# Antibody variants against glycine cleavage system H protein

The site on glycine cleavage system H protein from *Carboxydothermus hydrogenoformans* posed a problem of mixed chemistry. Nonpolar side chains lay among many carboxylates and a few basic groups, so an antibody had to cover greasy surface without stranding charges away from water.

Target sequence: MSVVPKDLKYSREHEWIKVDGNIGIIGITDFAQKSLGDIVFIELPGVGDEISAGDSFGVVESVKAASDLYAPVSGKVVEVNEEVIESPQLVNEDPYGKGWMIKVEISNEAELDELLSPEDYEKLLEEEGE

Starting Fv: VH: EVQLVESGGGLVQPGGSLRLSCAASGFVSRHDIMNWVRQAPGKGLEWVGQIQPKRKGYTTHYAESVKGRFTISRDDSKNSLYLQMNSLKTEDTAVYYCARQSNIFGIVGLYWGQGTTVTVSS VL: DIVMTQTPLSLSVTPGQPASISCKSSQSLVDSFGNTYLNWVLQKPGQSPQRLIYEASKRDSGVPDRFSGSGSGTDFTLKISRVEAEDVGVYYCMQDFELITFGQGTKLEIK

The two are predicted to dock like this:
Amino acid sequence: MSVVPKDLKYSREHEWIKVDGNIGIIGITDFAQKSLGDIVFIELPGVGDEISAGDSFGVVESVKAASDLYAPVSGKVVEVNEEVIESPQLVNEDPYGKGWMIKVEISNEAELDELLSPEDYEKLLEEEGE
Amino acid sequence: EVQLVESGGGLVQPGGSLRLSCAASGFVSRHDIMNWVRQAPGKGLEWVGQIQPKRKGYTTHYAESVKGRFTISRDDSKNSLYLQMNSLKTEDTAVYYCARQSNIFGIVGLYWGQGTTVTVSS
Amino acid sequence: DIVMTQTPLSLSVTPGQPASISCKSSQSLVDSFGNTYLNWVLQKPGQSPQRLIYEASKRDSGVPDRFSGSGSGTDFTLKISRVEAEDVGVYYCMQDFELITFGQGTKLEIK
């Protein structure tokens, strides 16, 4: 059973966002990191880069697969977690805490309304195969 | 539960045109590869073509038997896949299925619709 | 194009007995991570196709454990340890390494 914090919003691509004013903190869910297995490589954008909702903002690679990281919202990258680049296993160990990936200044707040609540994300997990 | 529902099938004369749709109820990732697969009466499954997601430029690929006559498109805002079929031949008579391929974070899915029947006959 | 060749094209099996279907691809279906892009799909009479096995050996959700897949590279096998009446239908191997190609299908019938 995957952990789904109640204070976040979720994309259908298994990214989470924590909103604090106009800043969004983004990572991948507990379900996503469990599905990937041991994460060995993460590529993230640089501070100042623009991202668009639904586009790839980075890459995560595990022992069994590489997968794109998809932006839940549009915005400008204001901070990048260098610790997960150096120690990718932090995403496995603490996906909602130390495993955060980027912080963005949200450019289109209407996009948040298209994201899933924790309850709706839990329904998605049940439909997608547990 | 994700359901894929094809529509637009029917009876059409050789040389005619028909447009098939595939609508998803529930979640369909705009990052999925979407396919058309057909099955002629009493025959096996035959891949018709696919359309890649936006990240891959919506690139399309087609089986030789339909290239130049069929066009695949998608509308991610409507969770819909389309197959425009022109210059139809009797050989195109089949049940047409849409099929969704997903692979996000190593989660591999393959999902089929219920099919829609196309009959090309004089 | 990757050609998929199934043998046999037809099986008639007494209930409770095993069944085995072979599939060969014209080229390797293994990527650089070691993942194998070989699937087994069943189409029961009057139904849409449904996946049984992916990555050569992994059972899809809800598939009984009497179904097993094996093989690597270009040679693959689907086995049913004890055939039941509900297993009738046409079995296809399918590659999704480069586009999609199906084998010819193997019709399974009960004696």

All structures and outcomes here came from a structural model and remain plausible predictions, untested by experiment. H: and L: mark the antibody's heavy and light chains, and unprefixed residues belong to the target. Numbering is sequential along each chain.

## Round 1: H:Arg55→Pro

In CDR-H2, H:Arg55 lay against Ser56 and formed a salt bridge with Asp68. With proline swapped in, the antibody ended up a stronger predicted binder than the start, and this variant became the current lead.

Proline rested against Tyr70. The salt bridge disappeared, as did a hydrogen bond from H:Arg30 to the Ala53 backbone. Nonpolar contact probably suited this spot better than a flexible, charged side chain.

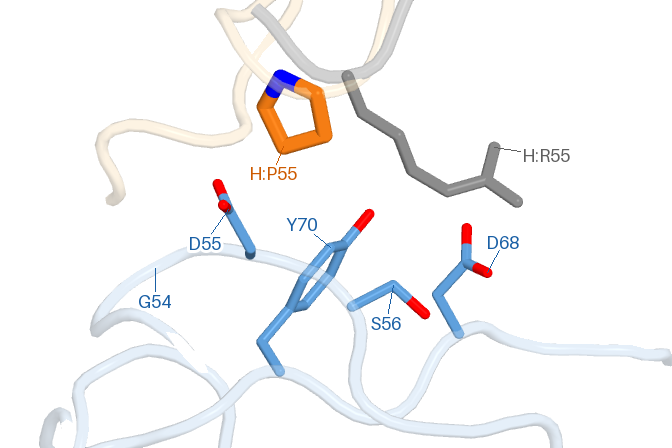
H:Arg55→Pro, with the old side chain in gray, the new one in orange, and target residues including Ser56, Asp68 and Tyr70 in blue. The close-ups each come from a single predicted structure, whose polar contacts are dashed; the text goes by what most predictions agree on, which may be fewer bonds.

## Round 2: H:Lys56→Arg

The neighbouring H:Lys56 formed its own salt bridge with Asp68. Arginine rendered the antibody less potent in predicted binding, so the current lead kept lysine.

Arginine also paired with Asp68, and the contacts therefore did not explain the loss.

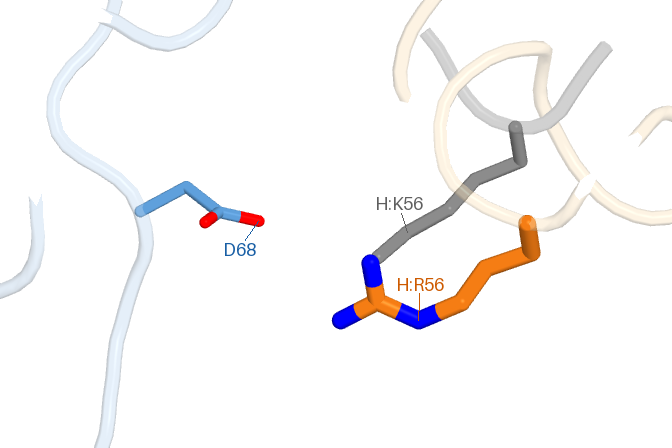
H:Lys56→Arg beside target Asp68.

## Round 3: H:Arg30→Ile, H:Gly106→Tyr and L:Ser32→Glu

H:Arg30 in CDR-H1 only grazed Glu13, H:Gly106 in CDR-H3 just reached Ser67, and L:Ser32 in CDR-L1 had no persistent target contact. As I read the prediction, the three replacements together were a gain for binding, and all entered the current lead.

Tyrosine lay against Lys64 and Ala65, while isoleucine still only grazed Glu13 and glutamate found no regular partner. Elsewhere, H:Ser29 settled against Glu13, and the H:Phe105 backbone gained a hydrogen bond to Ser35. A closer overall fit may have helped, but no single replacement could be credited.

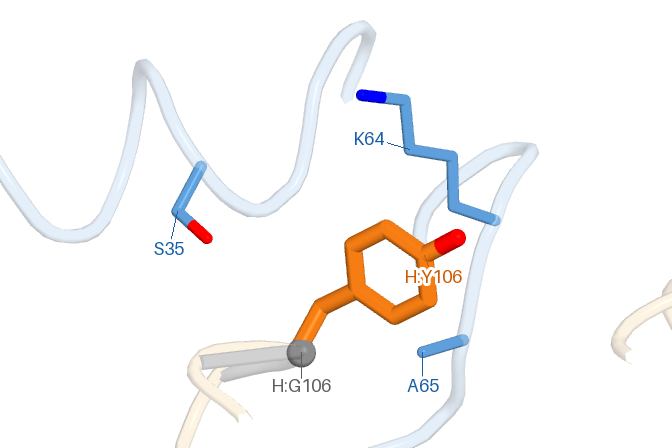
H:Gly106→Tyr with target Ser35, Lys64 and Ala65.

## Round 4: H:Gly26→Val, H:His31→Trp and L:Asn35→Asp

In CDR-H1, H:Gly26 brushed Arg12, while H:His31 touched Glu13, Gly54 and Tyr70 and hydrogen-bonded to the Gly54 backbone. L:Asn35 in CDR-L1 hydrogen-bonded to the Lys64 backbone. The thing to know about this trio was that it greatly weakened the predicted interaction, and the current lead stood.

The model could not place the variant reliably. Tryptophan may have been too bulky, valine may have strained the loop, or aspartate may have failed to replace asparagine as a hydrogen-bond donor. These possibilities could not be separated.

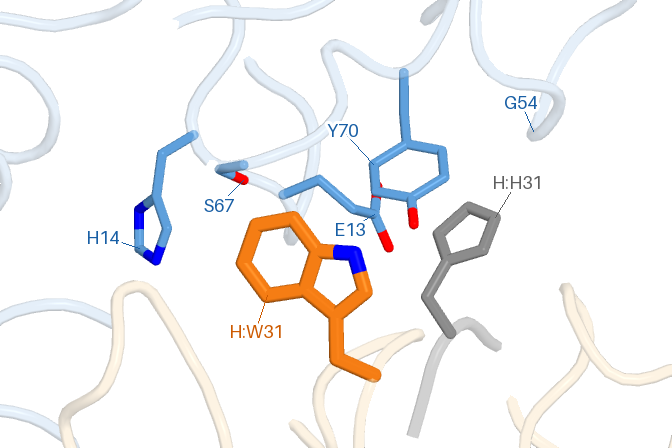
H:His31→Trp with target residues including Glu13, Gly54 and Tyr70.

## Round 5: H:Pro55→Leu

In the current lead, H:Pro55 made only glancing contact with Gly54 and Tyr70. The leucine variant, modelled in complex with the target, was seemingly a stronger binder and was carried forward.

Leucine pressed against Asp55 and Tyr70, and H:Ile104 also gained contact with Tyr70. A longer nonpolar side chain probably covered surface that proline could scarcely reach.

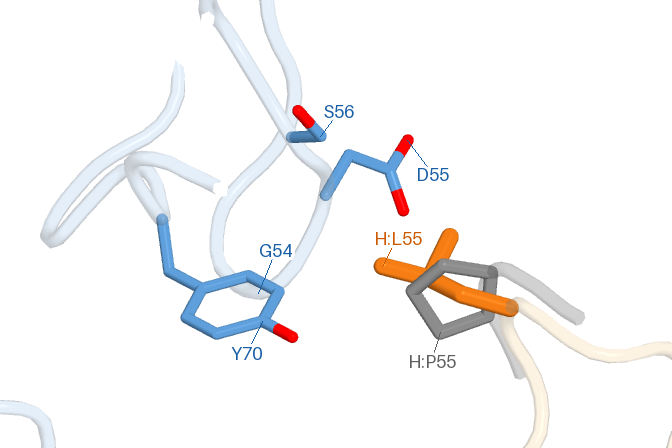
H:Pro55→Leu with target Gly54, Asp55, Ser56 and Tyr70.

## Round 6: H:Lys56→Arg

This replacement recurred, now beside H:Leu55, where the lysine had no lasting target contact. With arginine swapped in, the antibody ended up a far weaker predicted binder, and lysine stayed.

No dependable bound structure emerged to show why. Arginine had now lost in two backgrounds, suggesting that its broad guanidinium group was a poor substitute here despite carrying the same charge.

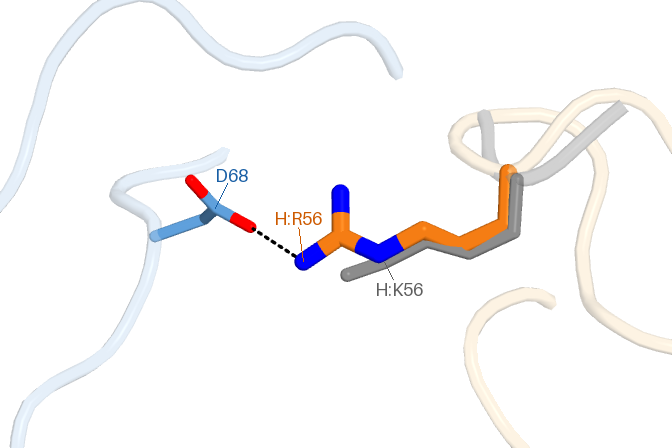
H:Lys56→Arg shown with target Asp68.

## Round 7: H:Tyr106→Gly

H:Tyr106 touched Lys64 and hydrogen-bonded through its backbone to Ser35. Restoring glycine rendered the antibody about equally potent in predicted binding, and the current lead kept tyrosine.

Glycine only skimmed Ser67, and H:Ile104 lost its contact with Tyr70. The ring was apparently dispensable in this background, which cautioned against attributing the round 3 gain to it alone.

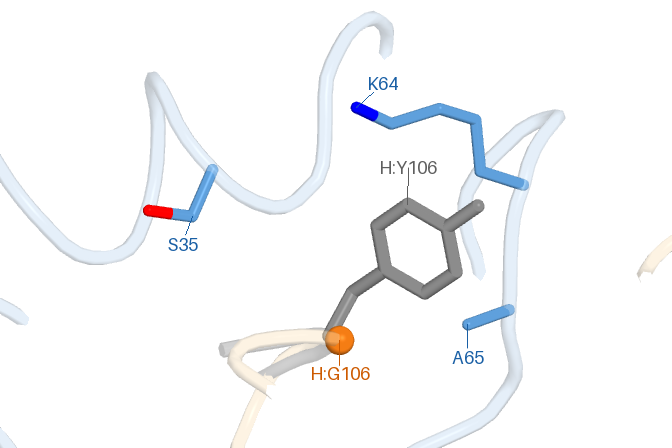
H:Tyr106→Gly with target Ser35, Lys64 and Ala65.

## Round 8: H:Tyr106→Asp

The same tyrosine, with its Lys64 contact and backbone bond to Ser35, was next replaced by aspartate. The way I saw it, this was a large loss for predicted binding, and it was not kept.

The variant's position on the target was too uncertain to assign contacts. Since glycine had been tolerated, losing the ring was an unlikely cause. More probably, a carboxylate was costly to bury against this acidic target, even with Lys64 nearby.

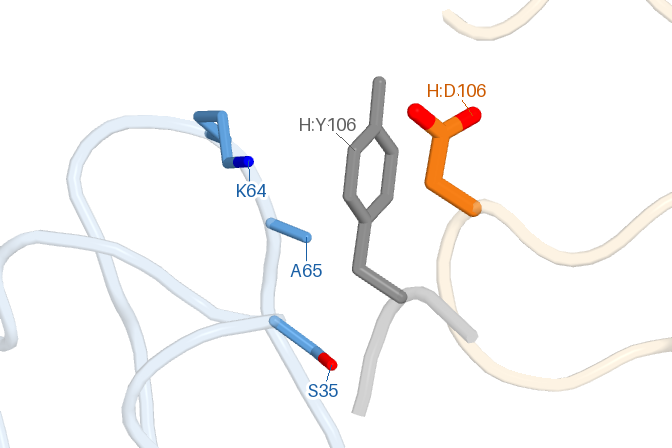
H:Tyr106→Asp with target Ser35, Lys64 and Ala65.

## Round 9: H:Leu55→Met

H:Leu55 sat against Asp55 and Tyr70. The main point about methionine was that it left the predicted interaction essentially alone, so leucine remained.

Methionine kept the Asp55 contact and traded Tyr70 for Ser56. The position seemed to accept either of these similarly sized nonpolar side chains without demanding an exact shape.

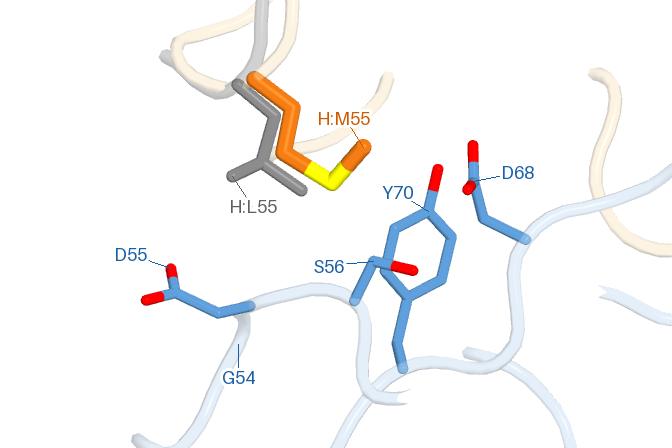
H:Leu55→Met with target residues including Asp55, Ser56 and Tyr70.

## Round 10: L:Tyr37→Leu

L:Tyr37 in CDR-L1 made no consistent contact with the target. Modelled in the complex, the leucine variant appeared to be a stronger binder and became the current lead.

Leucine did not engage the target either. However, the H:Phe105 backbone gained a hydrogen bond to Ser67, and H:Tyr106 gained packing against Ser35 and Leu36. The benefit was probably indirect, perhaps because a smaller light-chain residue let CDR-H3 settle more closely.

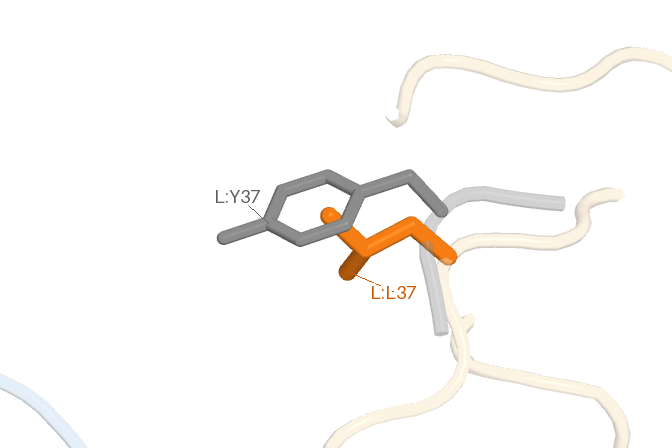
L:Tyr37→Leu, with no target residue near enough to be drawn.

## Round 11: H:Phe27→Asn, H:Val28→Tyr and H:Ile104→Lys

In CDR-H1, H:Phe27 lay against Leu116, Lys123, Leu124 and Glu127, while H:Val28 grazed Arg12. H:Ile104 in CDR-H3 touched Glu13 and Tyr70. With all three replacements swapped in, the antibody ended up a much weaker predicted binder, and none was kept.

Asparagine retained only Leu124 from the ring's contacts and added a hydrogen bond to Glu128. Tyrosine still just grazed Arg12. Lysine touched Tyr70, formed salt bridges with Glu13 and Glu15, and hydrogen-bonded to the Glu13 backbone, while H:Leu55 lost contact with Ser56. The new polar bonds may not have repaid the lost packing and the cost of shedding water, though no replacement could be blamed individually.

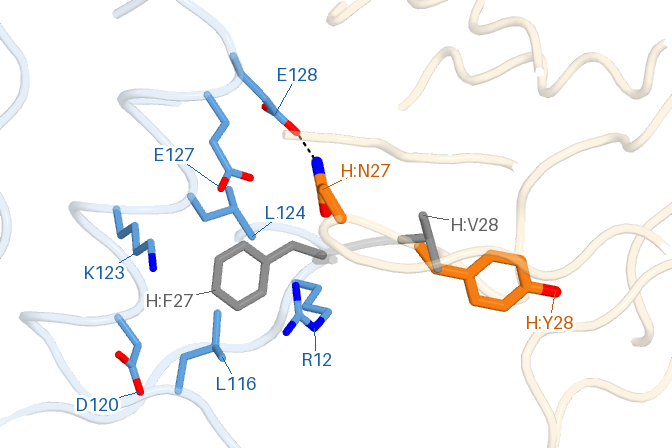
H:Phe27→Asn and H:Val28→Tyr with target residues including Arg12, Leu116, Leu124 and Glu128.

## Round 12: L:Phe33→Tyr

L:Phe33 in CDR-L1 covered Glu61, Lys64, Ala65 and Ala66. Tyrosine rendered the antibody neither clearly more nor less potent in predicted binding, and phenylalanine stayed.

Tyrosine kept most of that packing and added hydrogen bonds to Glu61 and the Ala66 backbone, while H:Leu55 lost contact with Asp55. The new bonds may merely have replaced those made with water.

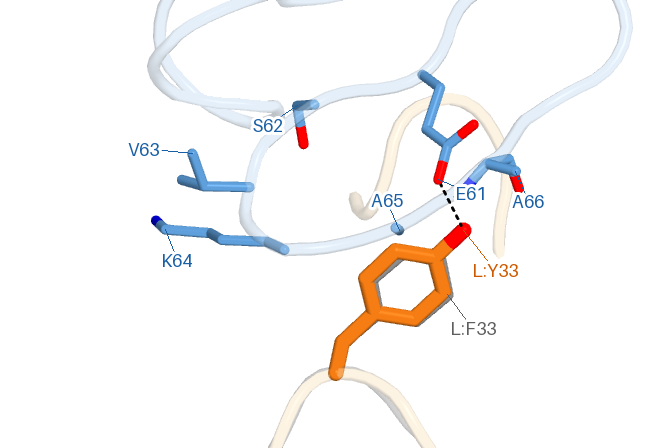
L:Phe33→Tyr with target residues including Glu61, Lys64, Ala65 and Ala66.

## Round 13: H:Phe105→Met

H:Phe105 in CDR-H3 nestled among Ile28, Ala32, Leu36, Val60 and Leu69, and also touched Glu13, His14, Glu15 and Ser67. Its backbone hydrogen-bonded to Ser35 and Ser67. To my eye, methionine was a non-event for predicted binding, and the current lead was unchanged.

Methionine's packing narrowed to Ile28, Ala32 and Leu36, but the backbone bonds survived. Covering this nonpolar core was apparently enough.

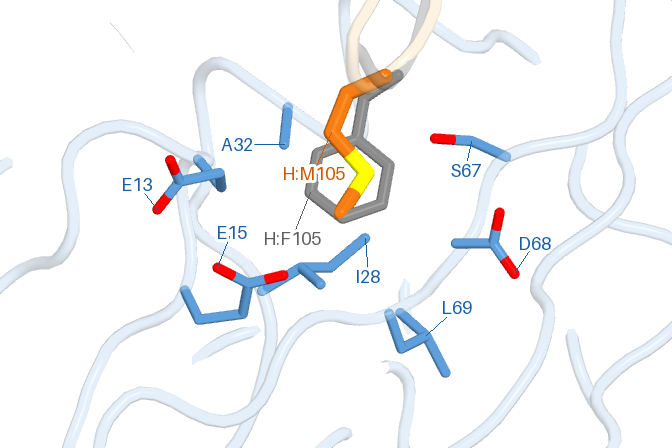
H:Phe105→Met with target residues including Ile28, Ala32, Ser67 and Leu69.

## Round 14: H:Phe105→Leu

Leucine then replaced the same phenylalanine in its pocket around Ile28, Ala32 and Leu36. The thing to note was that it left the computed interaction about as strong as before, so phenylalanine was retained.

Leucine touched His14, Ile28, Ala32 and Leu36, and kept the backbone bond to Ser67 but not to Ser35. As with methionine, nonpolar bulk seemed to matter more than aromaticity.

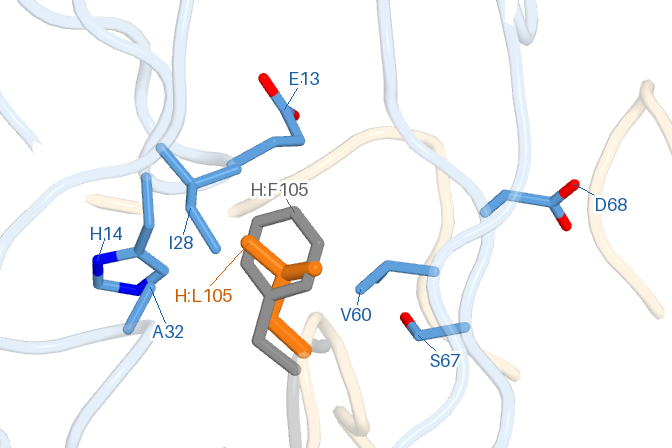
H:Phe105→Leu with target residues including His14, Ile28, Ala32 and Ser67.

## The final design

The best design was the lead from round 10, predicted to bind far better than the start. It carried H:Arg30→Ile, H:Arg55→Leu, H:Gly106→Tyr, L:Ser32→Glu and L:Tyr37→Leu.

Final Fv: VH: EVQLVESGGGLVQPGGSLRLSCAASGFVSIHDIMNWVRQAPGKGLEWVGQIQPKLKGYTTHYAESVKGRFTISRDDSKNSLYLQMNSLKTEDTAVYYCARQSNIFYIVGLYWGQGTTVTVSS VL: DIVMTQTPLSLSVTPGQPASISCKSSQSLVDEFGNTLLNWVLQKPGQSPQRLIYEASKRDSGVPDRFSGSGSGTDFTLKISRVEAEDVGVYYCMQDFELITFGQGTKLEIK

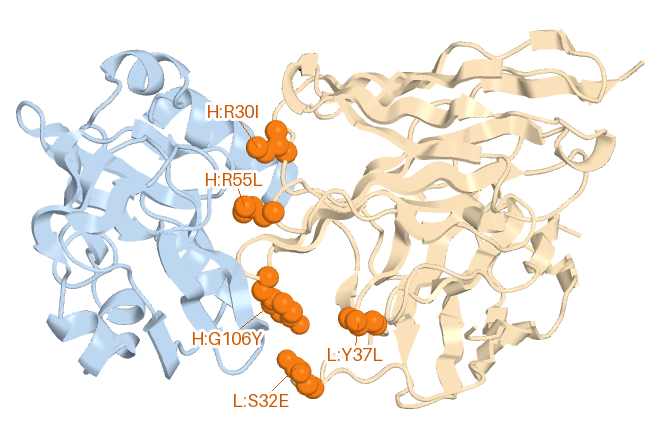
The whole final complex, with the target in pale blue, the antibody in pale orange, and side chains that differ from the start as orange spheres.

## What the predictions favored

The modelled interface centred on CDR-H3. The predictions favored a sizeable nonpolar residue at H:105, against Ile28, Ala32 and Leu36 and with its backbone bonded to Ser67. Phenylalanine, methionine and leucine served about equally. They also favored leucine or methionine at H:55 and, away from direct contact, leucine over tyrosine at L:37. Phenylalanine or tyrosine suited L:33, and tyrosine or glycine suited H:106.

H:Phe27, H:Ile104 and H:Ile107 supplied further packing, while H:Ser29, H:His31 and L:Asn35 supplied hydrogen bonds. None was varied alone, so their individual requirements remained uncertain.

The predictions disfavored arginine at H:55 or H:56, aspartate at H:106, and the combined replacements of rounds 4 and 11. Although this surface was rich in acids, they generally favored well-fitted nonpolar contact over additional salt bridges or side-chain hydrogen bonds.